# A minibinder against an Activator of Hsp90 ATPase homologue domain

A phenylalanine gave this site its character, offering a partner both an aromatic ring to lean against and a backbone to pair with. It belongs to the target, an Activator of Hsp90 ATPase homologue 1/2-like C-terminal domain-containing protein from Acidobacteriota. No binding measurements enter this account, and every structure and effect was predicted.

Target sequence: MCKTITQKVRFRAAPSAVYDLLVSATDEIGRRFRMGEGSGIVVDLAPATRVVRAWREADYPEGVFSMAAFTLRPTETGAELTLTHRGVPKALIPRTEERWRRDYWEPMKRTLTAAASG

Starting sequence of the 93-residue binder: MIRIYLKKGYLYIYIDADETSEAQVAEAFEKVKKIIEENGTPRVRLAIFDRGKRIRLLDYIDDLLADILGDDDDAEILLRISEEGVPPFEFAE

Predicted complex (target, then binder):
């Protein structure tokens, strides 16, 4: 990896609501997970605050993981999520950046906005 | 147990997480800082051997590497995690 992927996204929802979309009821530190095209090991969980996943995809070299860290802080109107994703194989960085935005942040915004409106 | 060595522009770091404390990691990473100060930004090959017992150590290690490497887009990290003892990375030619 030659680059840290850093993305900041604002949601009109409390940090706990965003956290609940990122973490399933079965996630536990040290347990394996699957999330979209990603899989790996849950490294840390701090409710409403931080999720850290050792993250890989099917076309990563054998045994290779990246580190995806999701940090949440409150804002006046909701929450700000900061993603830092290090160790992604260089050729896969553009795809990974696009997938976070299109397949995660945009759908999450829709889910959280719809829930607020009823 | 932690092993650190520099070979052919790669910085190799091997950590047996089940046998290693945060204090031992911090001490070893002072050596990593010195290597980087003397040799510049390396291509890092990191292997963690962890059976899920000390996986939170990885978050600490990642924070230390981020502090040392900063936002340098030229930095390279290849992270391997294994539940079994595996051979180390093969050296680059």

In the starting model, the binder's fourth strand paired with the backbone of target Gly63 and Phe65. Its second helix lay across target Val43, Val52 and Met67 and formed salt bridges with target Asp44, Arg50 and Arg86. Each new design introduced binder mutations into the best design so far and was compared with it.

## The second helix and the paired strand

The first design had asparagine in place of Asp50 and methionine in place of Asp62. According to the prediction, it bound far better than the start, and both mutations were carried forward. Position 50, in the third strand, made no lasting target contact either way. On the helix, Met62 gave up the aspartate's salt bridge and lay against target Met67 and Arg86, while binder Asp63 took over the bridge to Arg86. The pair may thus have added nonpolar contact without sacrificing charge pairing.

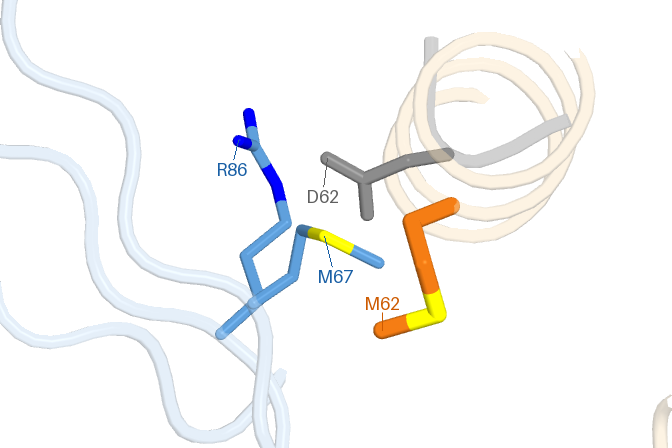
Methionine in place of Asp62 beside target Met67 and Arg86, with the old side chain gray, the new one orange and target residues blue. These views use one predicted model apiece and draw its polar contacts as dashes; the discussion ignores those that don't recur across predictions.

Much weaker binding was computed for leucine in place of Asp72 with glutamine in place of Leu79, and neither was kept. The variant could not be placed reliably on the target. Asp72, in a loop, had only grazed the target's N-terminus, whereas Leu79 had met target Phe65 through both backbone and side chain. A polar amide plausibly suited that ring poorly.

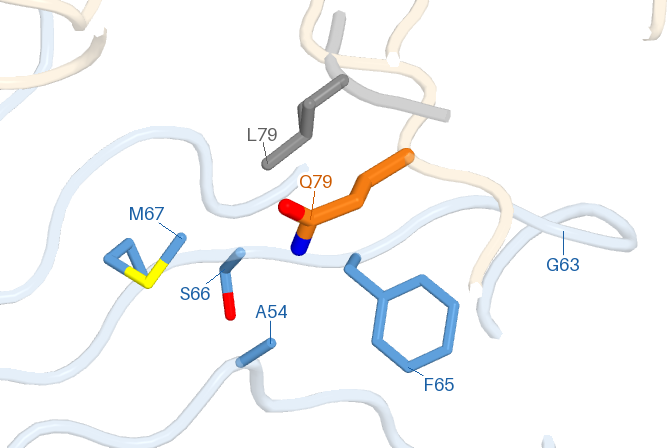
Glutamine in place of Leu79, laid onto the earlier pose, with target Ala54, Gly63, Phe65, Ser66 and Met67.

Taken as a whole, a design with proline in place of Ala75 and alanine in place of Leu79 was expected to bind far less tightly, and was discarded. Its position on the target was also uncertain. Alanine would cover little of target Phe65, while proline would constrain the loop where Ala75 had touched target Cys2. Either could have been responsible.

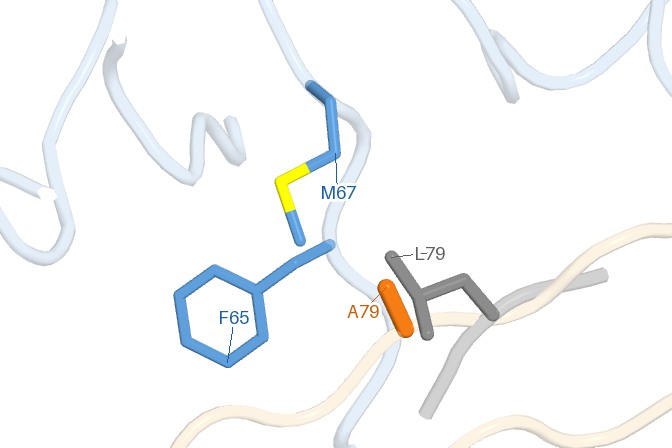
Alanine in place of Leu79, with target Phe65 and Met67.

With tryptophan in place of Asp71 and tyrosine in place of Glu83, the modelled interaction lost strength, and the pair was dropped. Both lay in loops, and Trp71 found no stable contact. Tyr83 exchanged a salt bridge to target Arg32 for a hydrogen bond and reached target Ile41 and Phe65, but binder Met62 lost touch with target Arg86. The added aromatic contact apparently did not repay these losses.

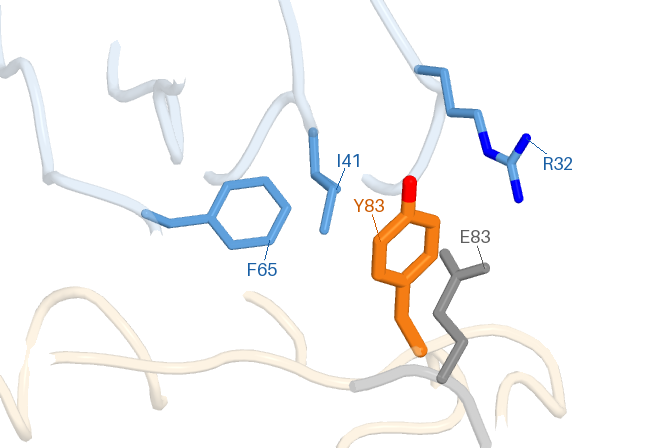
Tyrosine in place of Glu83, with target Arg32, Ile41 and Phe65.

Histidine in place of Arg56 with asparagine in place of Arg80 had a roughly neutral influence on predicted binding, and was not adopted. On the helix, His56 lost the salt bridge to target Asp44 and only brushed target Val43. On the strand, Asn80 hydrogen-bonded to the backbone of target Gly63, where the arginine had simply rested. Either both changes mattered little or they offset each other.

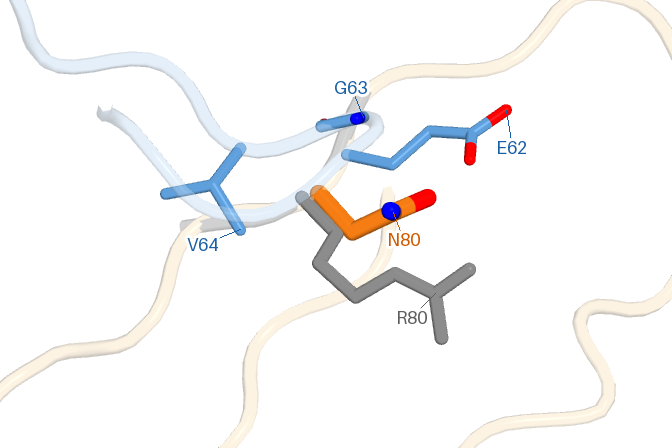
Asparagine in place of Arg80, with target Glu62, Gly63 and Val64.

## The helix face and the strand side chains

The next design had phenylalanine in place of Met62 and glutamine in place of Glu93. According to the prediction, it bound worse than the best design so far, which was retained. The terminal residue stayed clear of the target. Phe62 kept the contacts with target Met67 and Arg86 and added Gly87, so lost contact did not explain the result. A rigid ring may have fitted less comfortably than flexible methionine.

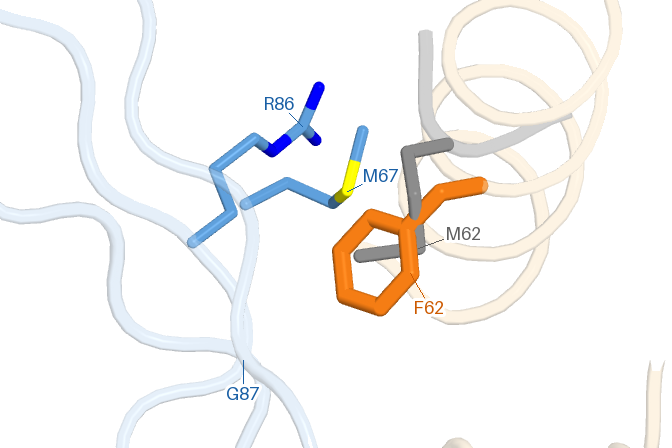
Phenylalanine in place of Met62, with target Met67, Arg86 and Gly87.

Weaker binding was computed for glutamate in place of Leu58 with serine in place of Asp59, and both were set aside. Glu58 brought a charge to the fringe of the nonpolar patch at target Val43 and Met67. Ser59 escaped the like charge of target Asp44, but reduced the salt bridge with target Arg50 to a hydrogen bond and lost target Val52. Both helix mutations could have contributed.

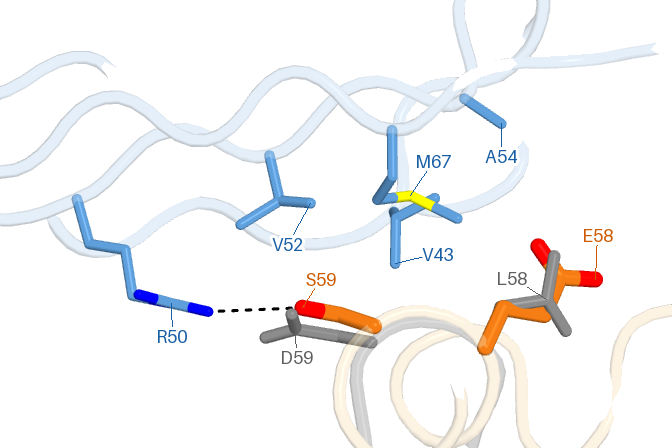
Serine in place of Asp59 and glutamate in place of Leu58, with target Val43, Arg50, Val52, Ala54 and Met67.

A design with histidine in place of Arg56 and lysine in place of Arg80 was expected to bind about as tightly as the best design so far, and did not replace it. Lys80 lay against target Gly63 and Val64. The bridge to target Asp44 again vanished without a net penalty, suggesting that it was dispensable.

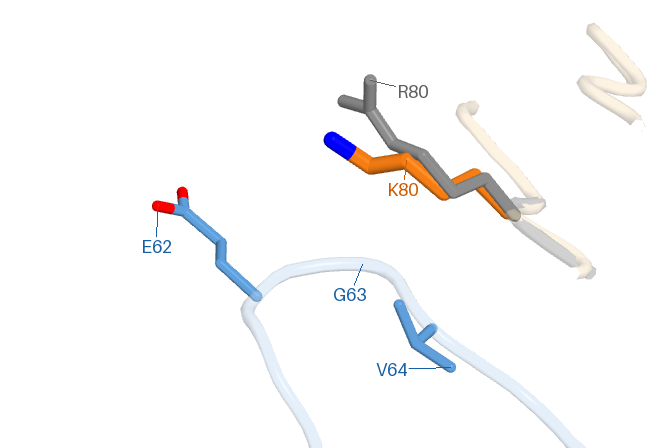
Lysine in place of Arg80, with target Glu62, Gly63 and Val64.

With glycine in place of Asp71 and isoleucine in place of Leu79, the predicted interaction weakened, and neither was kept. Position 71 lost only a glancing contact with target Met1. Ile79 preserved the backbone pairing with target Phe65 but no longer nestled against that residue. Branching closer to the backbone may have denied it leucine's reach.

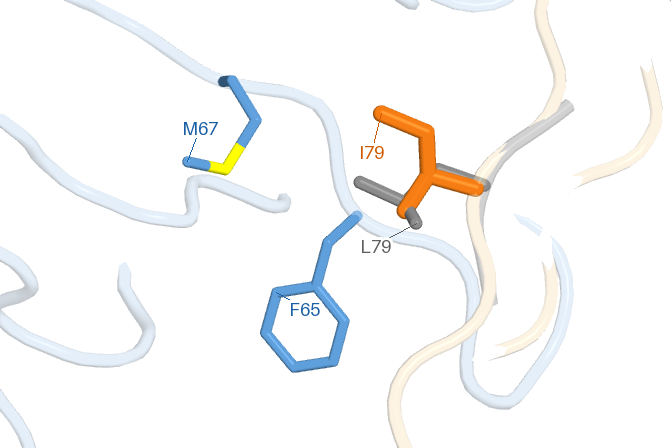
Isoleucine in place of Leu79, with target Phe65 and Met67.

Isoleucine in place of Arg56 with methionine in place of Ile81 strongly disfavored binding in the model, and the design was abandoned. No dependable binding arrangement emerged. Ile81 had paired with the backbone of target Gly63 and leaned on target Phe65. Since histidine had been tolerated at position 56, suspicion fell on Met81, although isoleucine at 56 could have carried its own cost.

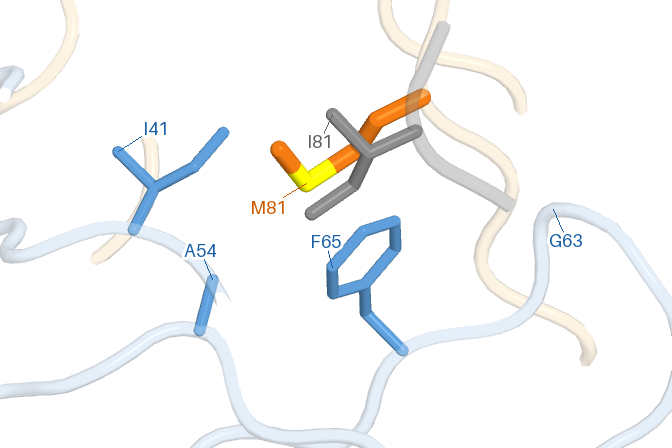
Methionine in place of Ile81, with target Ile41, Ala54, Gly63 and Phe65.

Another design had glycine in place of Asp59 and methionine in place of Asp73. According to the prediction, it bound far worse, and it went no further. The model could not settle it on the target. Asp73, in a loop, had merely skimmed target Met1 and Lys3. Glycine seemed the likelier cause, since it could reach neither target Arg50 nor Val52 and tends to destabilize helices.

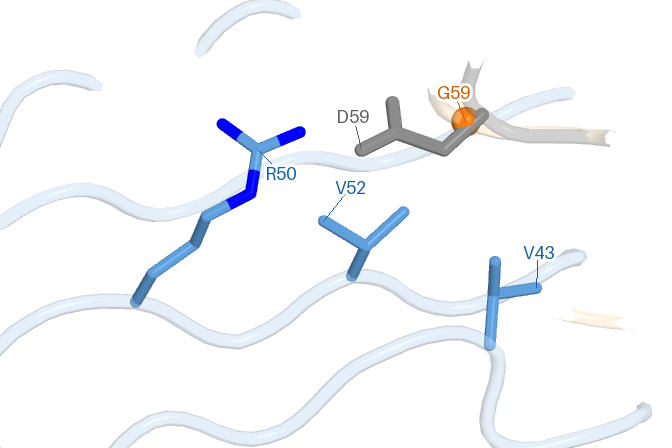
Glycine in place of Asp59, with target Val43, Arg50 and Val52.

## The ends of the helix and the periphery

Much weaker binding was computed for methionine in place of Ile55 with isoleucine in place of Leu79, and the pair was rejected. Ile79 again kept only its backbone pairing. Met55, early in the helix, retained target Gly30, Ile41 and Val43 and added Ile29. The loss exceeded that of the earlier Ile79 design, hinting that a longer side chain at 55 was unhelpful despite its wider contact.

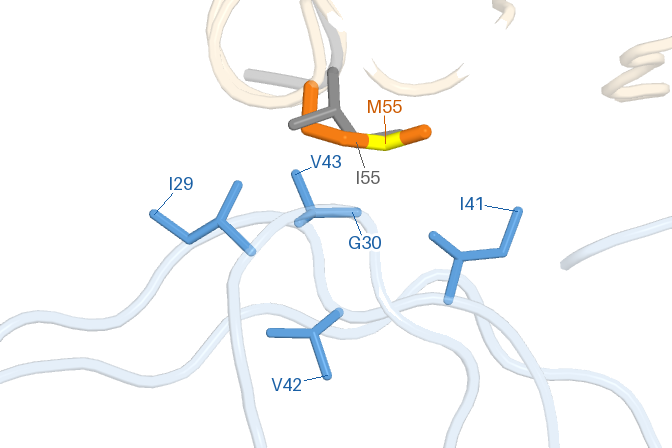
Methionine in place of Ile55, with target Ile29, Gly30, Ile41, Val42 and Val43.

A design with methionine in place of Arg56 and phenylalanine in place of Ile77 was expected to bind less tightly, and was not retained. Met56 traded target Asp44 for Ile29, and Phe77, on the strand, pressed more fully against target Cys2 and Gly87. Meanwhile, binder Asp63 lost its salt bridge to target Arg86, which may have outweighed the new nonpolar contacts.

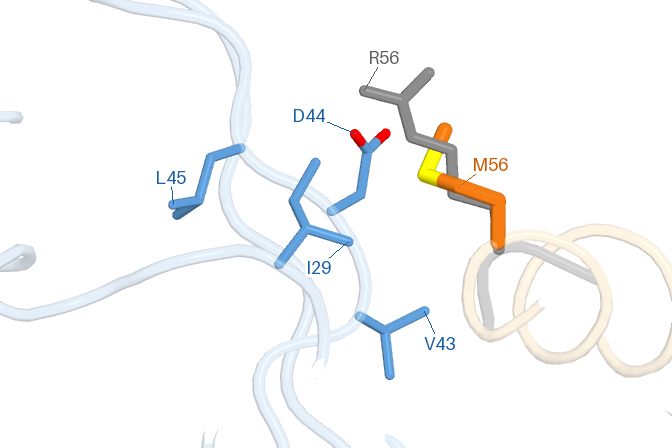
Methionine in place of Arg56, with target Ile29, Val43, Asp44 and Leu45.

With valine in place of Ile55 and glutamate in place of Asp59, the modelled interaction gained strength, and this became the best design so far. Val55 released target Ile41 but kept Gly30 and Val43. Glu59 remained near the like charge of target Asp44, preserved the Arg50 bridge and Val52 contact, and extended to target Met67. A shorter residue at one helical turn and a longer one at the next may have seated the helix better.

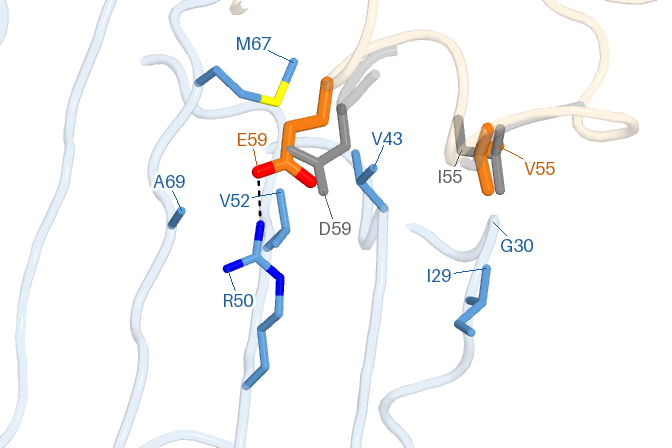
Valine in place of Ile55 and glutamate in place of Asp59, with target Ile29, Gly30, Val43, Arg50, Val52, Met67 and Ala69.

Proline in place of Ala66 with tyrosine in place of Leu69 strongly disfavored predicted binding, and neither was carried forward. Position 66 lost its contact with target Arg86, position 69 lost target Cys2, and binder Glu59 withdrew from target Met67. Proline, lacking a backbone amide hydrogen, probably distorted the helix, though the bulky tyrosine may have shared the blame.

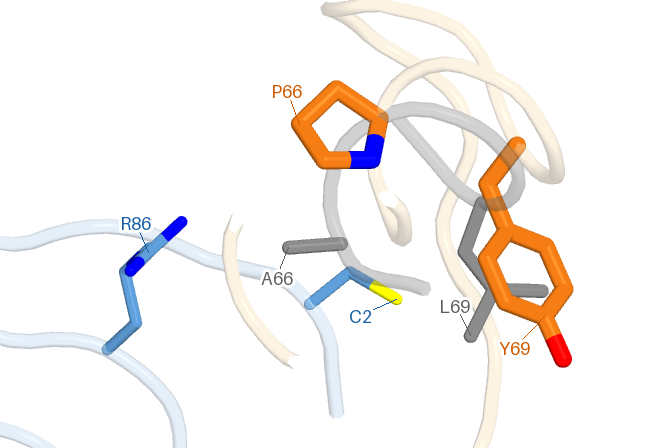
Tyrosine in place of Leu69 and proline in place of Ala66, with target Cys2 and Arg86.

A further design had aspartate in place of Gln24 and valine in place of Phe49. According to the prediction, it bound better, and both mutations were kept. These positions, in the first helix and third strand, made no persistent target contact before or after, so the contacts left the gain unexplained.

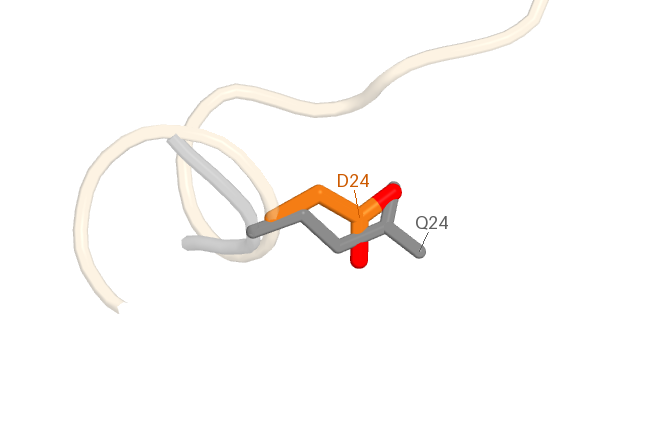
Aspartate in place of Gln24, with no target residue close enough to be drawn.

## The interface as a whole

That design was the best overall, with a confidently modelled interface and far better predicted binding than the start. It carried Asp24, Val49, Asn50, Val55, Glu59 and Met62.

Final sequence: MIRIYLKKGYLYIYIDADETSEADVAEAFEKVKKIIEENGTPRVRLAIVNRGKRVRLLEYIMDLLADILGDDDDAEILLRISEEGVPPFEFAE

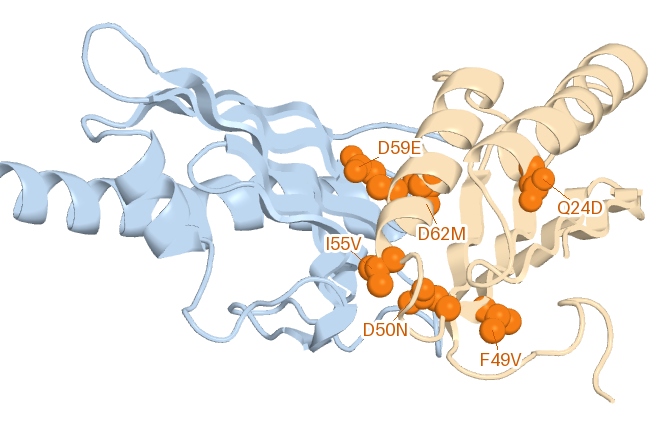
The final complex, with the target pale blue, the binder pale orange and side chains that differ from the start as orange spheres.

Because mutations came in pairs, preferences at single positions remained inferences. The predictions favored a binder strand paired with target Gly63 and Phe65, with Leu79 and Ile81 against the phenylalanine. Along the helix, they favored compact valine at 55 over target Gly30 and Val43, glutamate at 59 reaching target Arg50, Val52 and Met67, and flexible methionine at 62 against target Met67 and Arg86. Binder Asp63 and Glu83 supplied negative charges for target Arg86 and Arg32, while Ala66 and Leu69 completed the helix face. Positions 56 and 80 tolerated some polar alternatives.

The predictions argued against replacing Leu79 or Ile81, removing the acid at 59, placing a charge at 58, or putting glycine or proline in the contact helix. Added bulk was no reliable guide either: designs with methionine at 55 or aromatic rings at 62, 77 or 83 touched more of the target yet were all predicted to bind less well.